# Designing a nanobody against a nuclear transport factor 2 family protein

The target is a bacterial nuclear transport factor 2 family protein.

Target sequence: MNTAEGVLDLHRVAINDRDLEAYRATMHFPFTYQNYSGVALTIATAADVGSAAQLPWNIILRSDPKWRQTTFDTVEAVARSVSSAVFKVRFRRIDDGGRASGAYQAIWIATFRDGRWGIQFRHNLGLEEA

Starting nanobody, numbered sequentially along the chain: QVQLVESGGGLVQAGGSLRLSCAASGSTSGIYKMGWYRQAPGKERELVAAIISIVSITYYADSVKGRFTISRDNAKNTVYLQMNSLKPEDTAVYYCAARKTGERFTYWGQGTQVTVSS

Co-folded model of the target and the binder:
């Protein structure tokens, strides 16, 4: 049995490693993503991942061509029930030279359905104001 | 480097069962996914089943759901594929595969032949 925290971290690993199968396996559907630059997408089913929607590494690389991986500074559960967990995530992007960006913030929502946790929602808020 | 060694292949009659094993050795820290692919003659290699470490999430190709079960022994860094109700179309070379955190390539085993006679 997975945990909400475990699936959230594995989802990050799948994005970092551009692992479509792991990425899809850590999701629940319908899935939504939004970000600070106006990207918005809804993926209705697992079969739609990678065929009809922008993949996260493609979205990231369009804006940050030197991105190599994302690291979490903090993962804070801000609301929780038996079937849902809402996380405030503070993260950094590491470039091909190992340099870290400023801190980004995001809201990730995991849900428990069909006997497992999965990521159902991400919203990337962008760089944290100093 | 990760080395993967498969075992358990062979010849079996349709409706029968086999259990494949894949032992990982070497620099195994950080392996987050292990799985099985298969390749029949003249066909592309296809994913059969995978298990994602830590959270124990499993994936199965539609053609094997309900018949195949993937499992893992973390203490031995070994993954298993229990194959039940085998059909002639399951005949293929079965490859163990592993992915390691921070690497964007797949480690492959040498493969083990599974032949299902009608």
């Amino acid at each position: 049995m997975n945990t909400a925290e475990g699936v959230l971290d594995l989802h990050r690993v799948a994005i970092n490693d551009r692992d479509l199968e792991a990425y899809r396996a850590t999701m629940h559907f319908p899935f939504t993503y939004q970000n600070y630059s106006g990207v918005a997408l809804t993926i209705a089913t697992a079969a739609d991942v990678g065929s009809a929607a922008q993949l996260p590494w493609n979205i990231i690389l369009r804006s940050d061509p030197k991105w190599r991986q994302t690291t979490f500074d903090t993962v804070e559960a801000v609301a929780r029930s038996v079937s849902s967990a809402v996380f405030k995530v503070r993260f950094r992007r590491i470039d091909d030279g190992g340099r870290a960006s400023g801190a980004y913030q995001a809201i990730w929502i995991a849900t428990f359905r069909d006997g497992r946790w999965g990521i159902q929602f991400r919203h990337n808020l962008g760089l944290e104001e100093a | 480097q990760v080395q993967l060694v498969e075992s358990g292949g062979g010849l079996v009659q349709a409706g029968g069962s086999l259990r494949l094993s894949c032992a990982a050795s070497g620099s195994t820290s950080g392996i987050y996914k292990m799985g099985w692919y298969r390749q029949a003659p003249g066909k592309e290699r296809e994913l059969v089943a995978a298990i994602i470490s830590i959270v124990s999430i499993t994936y199965y190709a539609d053609s094997v759901k309900g018949r195949f079960t993937i499992s893992r022994d973390n203490a031995k860094n070994t993954v298993y594929l229990q194959m039940n109700s085998l059909k002639p179309e399951d005949t293929a070379v079965y490859y163990c595969a592993a992915r390691k955190t921070g690497e964007r390539f797949t480690y492959w085993g040498q493969g083990t032949q599974v032949t299902v006679s009608s």

All structures and binding outcomes here are computed predictions, and none has been measured.

## Round 1: R99E

What happens when R99E reverses a charge in the binder's CDR3?

Prediction: The change is expected to weaken binding. R99 hydrogen-bonds to the backbone of target D17 and rests against D19, whereas the variant has no reliable placement. Glutamate cannot donate that bond and probably repels both aspartates. The starting design remains the incumbent.

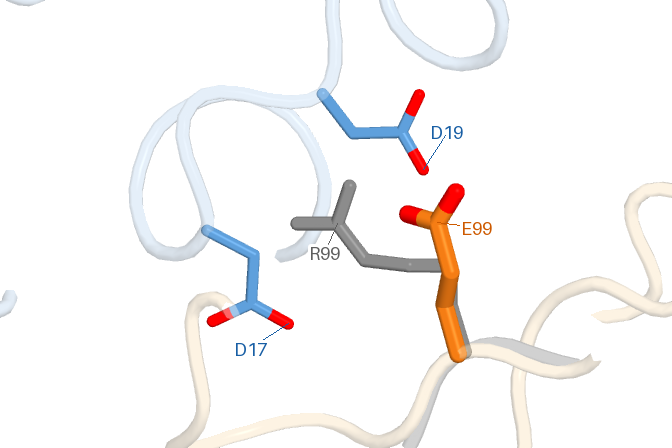
R99E laid onto the earlier pose near target D17 and D19, with the old side chain gray, the new one orange and target residues blue. Dashes in these pictures mark polar contacts in a single prediction; the text follows the consensus of the predictions, so the two can differ.

## Round 2: R104T

How does the small, neutral side chain of R104T fare in CDR3?

Prediction: Binding is predicted to be impaired. R104 lies against target D17 and R18 and hydrogen-bonds to the backbones of N16 and R68, although its charge sits near those of R18 and R68. Threonine removes that repulsion but may be too short to cover the surface, and no dependable pose emerges.

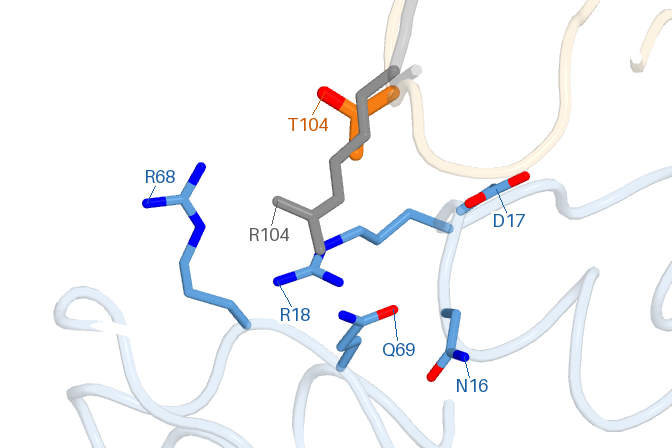
R104T beside target N16, D17, R18 and R68.

## Round 3: R104D

What about a negative charge at the same position, R104D?

Prediction: This change is predicted to destabilize the complex, and the docking becomes uncertain. Aspartate could in principle pair with target R18 or R68, but it is short and would also approach the acidic D17. The incumbent stays.

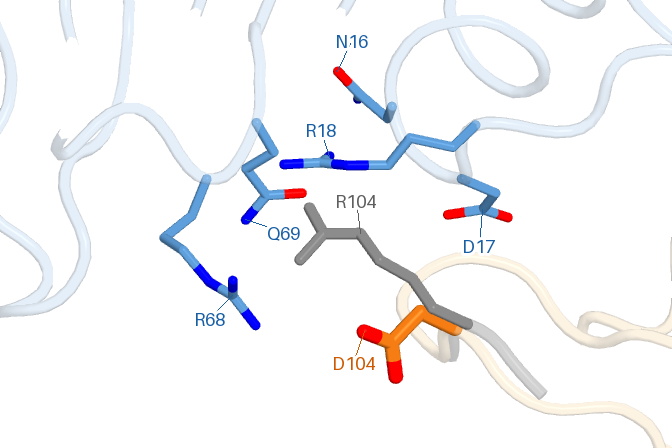
R104D beside target N16, D17, R18 and R68.

## Round 4: K33R and R104L

What follows from pairing K33R in CDR1 with R104L in CDR3?

Prediction: The pair is predicted to strengthen binding greatly, and this design becomes the incumbent. K33 forms salt bridges with target D19 and E21; R33 keeps the bridge to D19 and leans against E21. L104 gives up arginine's hydrogen bonds but still covers target D17 and R18, without bringing a positive charge near R18 and R68. Binder R99 also gains a salt bridge to D19. Relief of repulsion may help, but neither change can be credited alone.

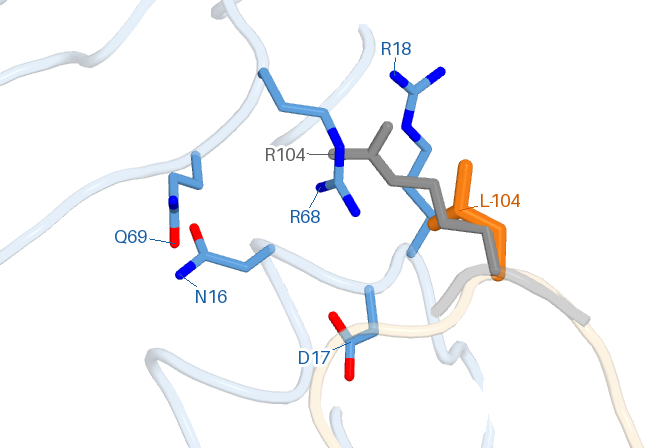
R104L, one of the paired changes, beside target N16, D17, R18 and R68.

## Round 5: S56D

Does S56D, which puts an acid in CDR2, make a difference?

Prediction: It is predicted to stabilize the complex, so D56 joins the incumbent. Serine and aspartate both merely graze target M1, leaving the gain unexplained by contacts. Attraction to the target's amino terminus is one possibility.

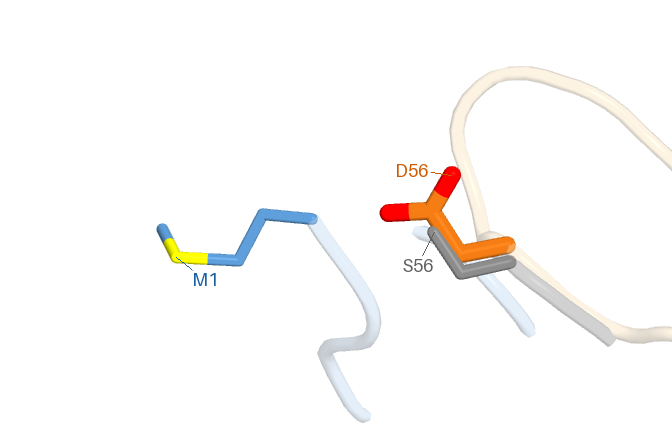
S56D near target M1.

## Round 6: I52W and T101N

How does the binder respond to I52W in CDR2 together with T101N in CDR3?

Prediction: Together they are predicted to impair binding severely. I52 nestles against the target's helical residues L10 and A22, while T101 only brushes V13 and D17. The variant finds no convincing pose. Tryptophan may be too bulky here, though asparagine could share the blame.

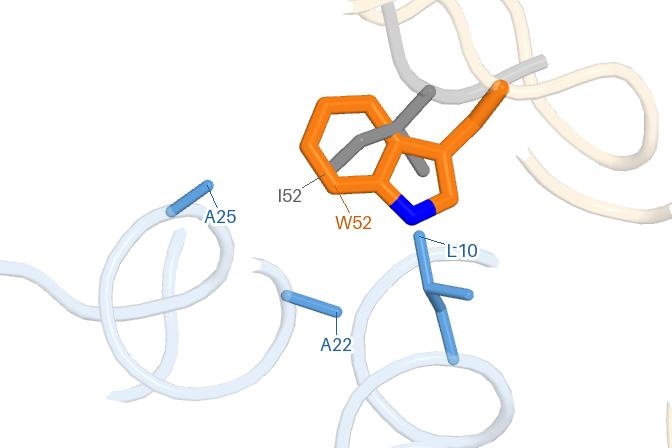
I52W, one of the paired changes, near target L10, A22 and A25.

## Round 7: E103L

What does E103L do by exchanging a CDR3 acid for a hydrophobic residue?

Prediction: Much weaker binding is expected. Either side chain makes only glancing contact with target D17, and the differences appear in CDR2. Binder I54 loses its backbone hydrogen bond with target M1. Binder V55 loses its backbone bond to N2 and its contact with V7, though it now rests against N2. The whole binder may shift, but the local contacts do not show why.

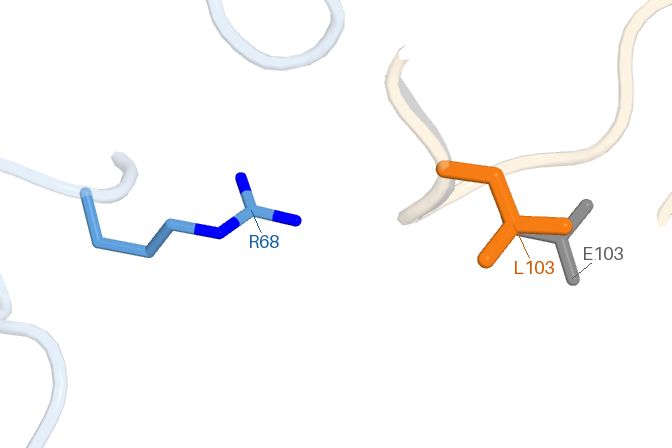
E103L near target R68.

## Round 8: G102Q

What happens when G102Q gives this CDR3 position a side chain?

Prediction: The complex is predicted to be strongly destabilized. The backbone of G102 hydrogen-bonds to target D17 and R68, and with glutamine no trustworthy arrangement appears. Glycine permits close approach and unusual backbone angles, either of which these bonds may need.

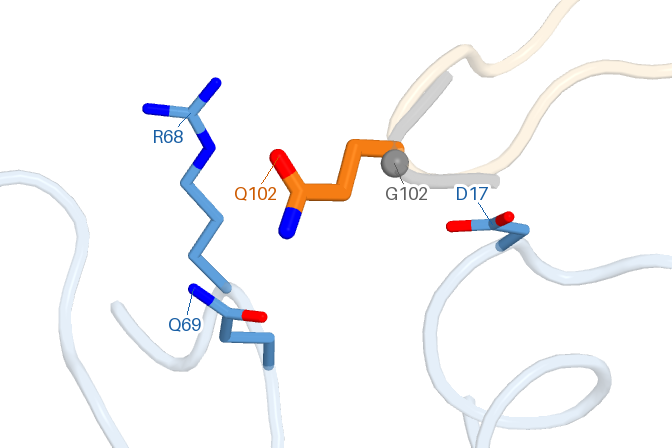
G102Q near target D17, R68 and Q69.

## Round 9: R99Y and K100R

How do the neighboring CDR3 changes R99Y and K100R work out?

Prediction: They are expected to weaken binding sharply, and the binder's placement becomes unclear. Tyrosine cannot reproduce the salt bridge from R99 to target D19 and may also miss its hydrogen bond to the D17 backbone. K100 hardly reaches D17 and its replacement keeps the charge, so R99Y is the likelier cause, though it is not isolated.

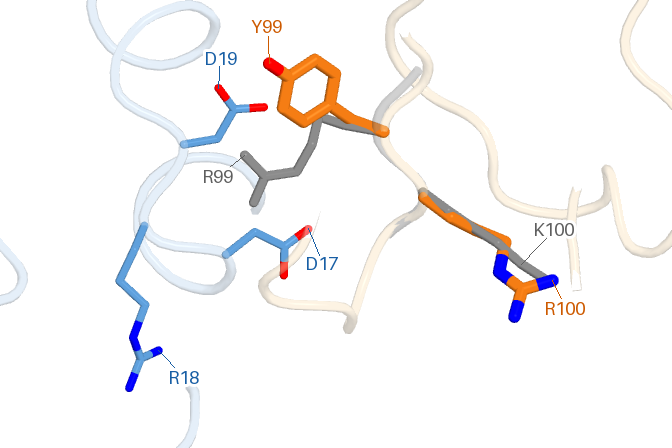
R99Y and K100R near target D17, R18 and D19.

## Round 10: D56E and L104K

What results from D56E in CDR2 combined with L104K in CDR3?

Prediction: A large impairment of binding is predicted, with no settled pose. Glutamate lengthens a side chain that only skims target M1. Lysine replaces the leucine covering target D17 and R18 and returns positive charge near R18 and R68. Repulsion is plausible, but the two effects cannot be separated.

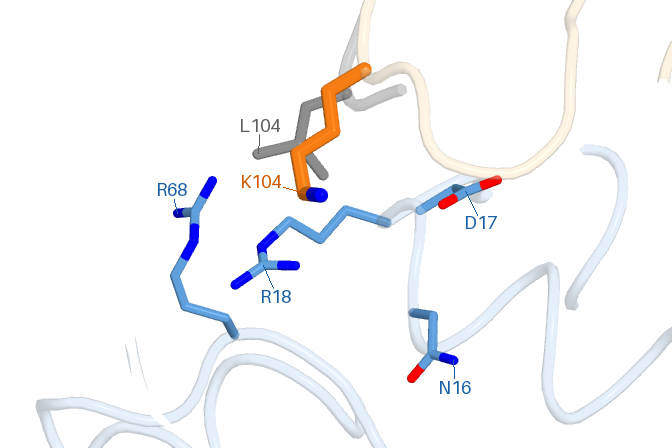
L104K, one of the paired changes, beside target N16, D17, R18 and R68.

## Round 11: L104Y

How does an aromatic ring, introduced by L104Y, suit this CDR3 site?

Prediction: It is predicted to destabilize the complex considerably. Tyrosine keeps leucine's contacts with target D17 and R18, extends to R68, and hydrogen-bonds to R18 and the R68 backbone. Yet binder I54 and V55 lose their backbone bonds to target M1 and N2. The ring may tilt the binder, showing how richer local contacts can accompany a poorer overall fit.

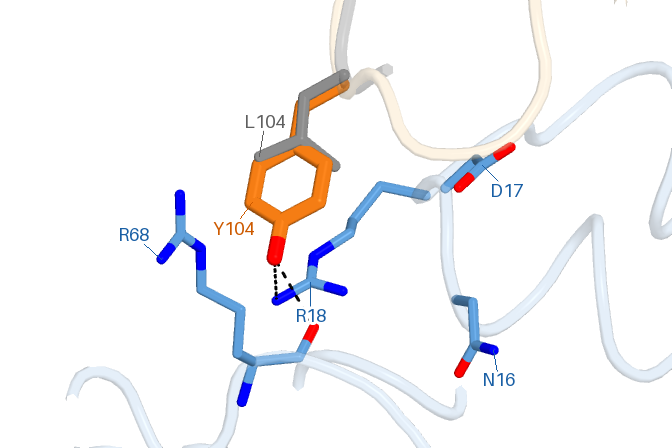
L104Y beside target N16, D17, R18 and R68.

## Round 12: Y32N

What is the effect of Y32N, a smaller polar residue in CDR1?

Prediction: Modelled binding weakens drastically, and the variant cannot be placed with confidence. Y32 lies against target L10, V13 and D19 and hydrogen-bonds to D19. Asparagine can form hydrogen bonds too, but probably lacks the reach and nonpolar surface to do both jobs.

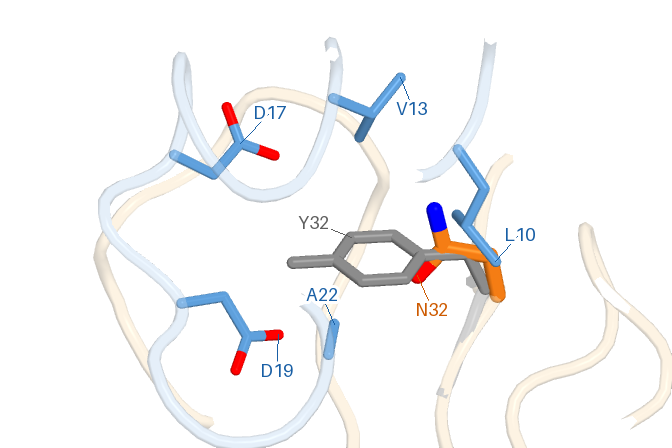
Y32N laid onto the earlier pose near target L10, V13, D17, D19 and A22.

## Round 13: I57K

What does I57K bring about by adding a positive charge to CDR2?

Prediction: The change is predicted to impair binding heavily. I57 touches target A25, T26 and R116; lysine keeps only A25 and places its charge near R116. Binder Y32 gains a hydrogen bond to target D17, and I54 takes over from I52 against L10, but the backbone bonds to target M1 and N2 disappear. Repulsion from R116 may be displacing the loop.

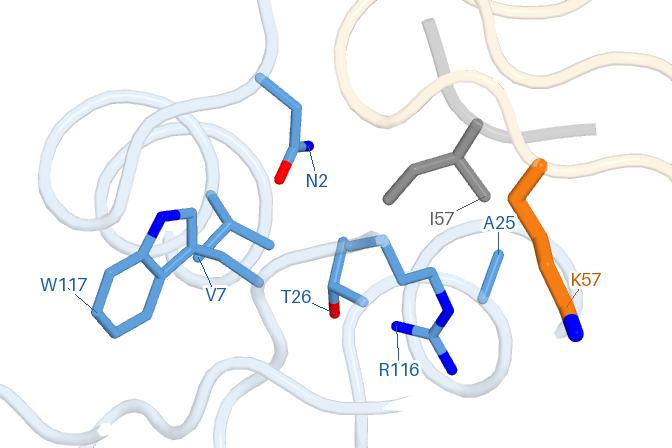
I57K near target A25, T26 and R116.

## Round 14: G102A

What about G102A, which adds just a methyl group in CDR3?

Prediction: The computed complex is greatly destabilized. As with glutamine, no credible pose replaces the one in which G102 bonds through its backbone to target D17 and R68. That so small an addition fares badly suggests a need for glycine itself.

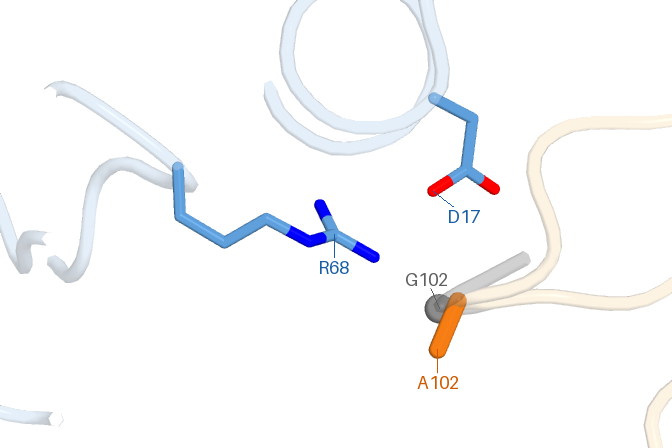
G102A near target D17 and R68.

## Round 15: T101L

How does T101L, a larger hydrophobic residue in CDR3, affect the fit?

Prediction: Binding is expected to weaken markedly. Leucine sits firmly against target V13, which threonine only brushes along with D17. However, binder I54 loses its backbone bond with target M1, and binder V55 leaves V7. The extra bulk may lever CDR2 away.

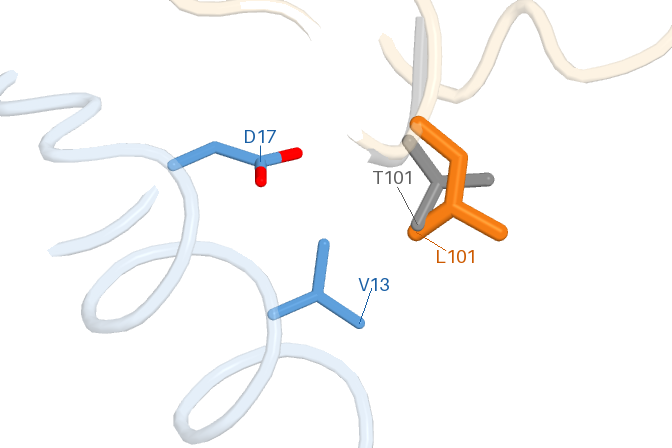
T101L near target V13 and D17.

## Round 16: R99N

What happens with a neutral amide in CDR3, as in R99N?

Prediction: R99N is predicted to impair binding greatly, leaving the docking unresolved. Asparagine has no charge to offer target D19 and is probably too short to reach the D17 backbone. With the glutamate and tyrosine variants, this points to a need for arginine's length and charge.

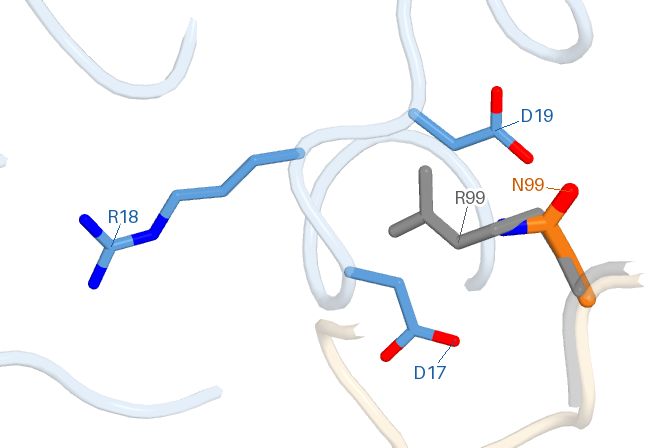
R99N laid onto the earlier pose near target D17, R18 and D19.

## Round 17: R33I and S53K

What comes of R33I in CDR1 alongside S53K in CDR2?

Prediction: Substantial destabilization of the complex is predicted, with no reliable binding geometry. R33 forms a salt bridge with target D19 and lies against E21, whereas S53 has no consistent target contact. Losing a cation beside those acids is a likely cost, but K53 may contribute.

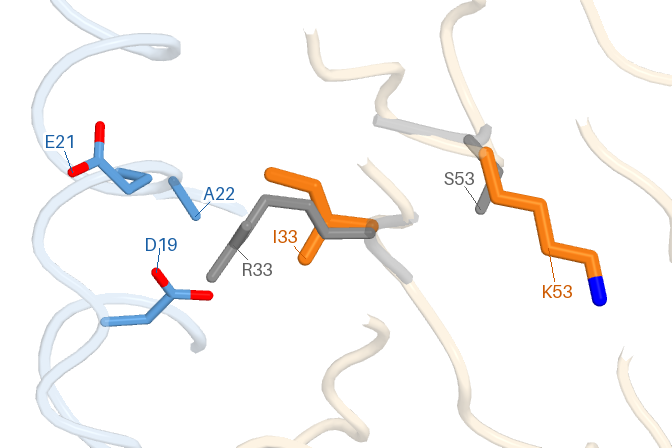
R33I and S53K laid onto the earlier pose near target D19, E21 and A22.

## Round 18: I52L

Does moving a side-chain branch in CDR2, through I52L, matter?

Prediction: It is predicted to improve binding, and the variant becomes the incumbent. Leucine keeps isoleucine's contacts with target L10 and A22. Binder Y37 and Y59 now meet target E21, with Y59 hydrogen-bonding to it, while binder L47 leaves E21 and binder I57 leaves A25. The different shape may let the binder settle more favorably.

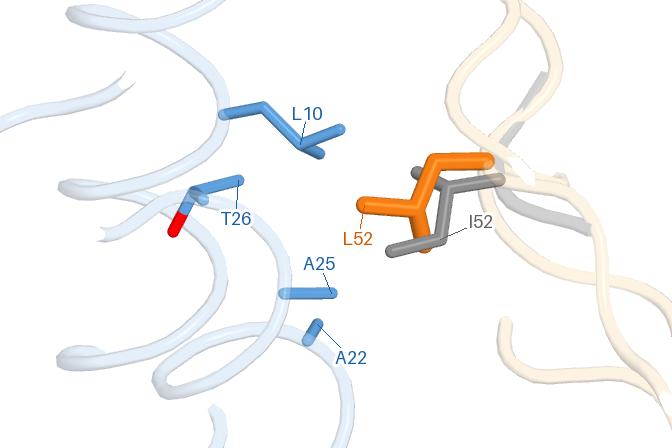
I52L near target L10, A22, A25 and T26.

## What this target wants from a binder

The best design overall carries K33R, I52L, S56D and R104L. It has a confidently modelled interface and is predicted to bind far more strongly than the starting nanobody.

Final sequence: QVQLVESGGGLVQAGGSLRLSCAASGSTSGIYRMGWYRQAPGKERELVAAILSIVDITYYADSVKGRFTISRDNAKNTVYLQMNSLKPEDTAVYYCAARKTGELFTYWGQGTQVTVSS

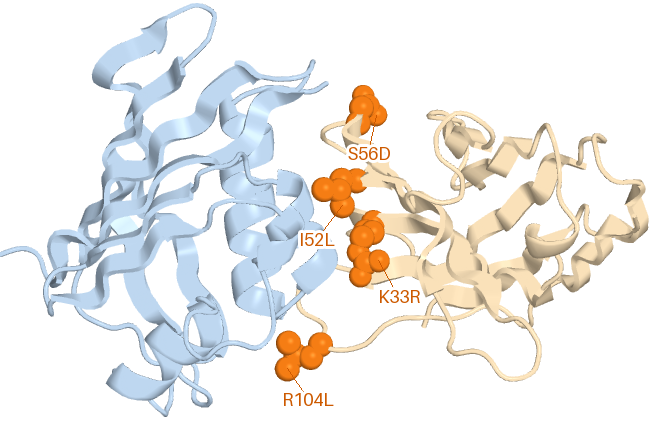
The final complex, with the target pale blue, the binder pale orange and side chains that differ from the start as orange spheres.

The predictions favor positive charge and hydrogen-bond donors facing the target's acidic D17, D19 and E21. In the final model, binder R33 bridges D19 and E21, R99 bonds to the D17 backbone, and Y59 and framework Y37 bond to E21. Binder Y32 links D19 to the hydrophobic L10 and V13.

Along the target's helices, they favor medium-sized aliphatic side chains: binder L52 against L10 and A22, and V55 against G6, V7 and L10. Backbone bonds from binder I54 and V55 hold target M1 and N2, and binder D56 now bonds to the M1 backbone. In CDR3, the preference is for a compact T101, glycine at 102, glutamate at 103 and leucine at 104, covering target D17 and R18.

The predictions argue against replacing binder Y32, R99 or G102, placing positive charge near target R116, and probably placing it near R18 and R68. They also disfavor added bulk at binder positions 101 and 104, where new local contacts come with a loosened hold on the target's amino terminus.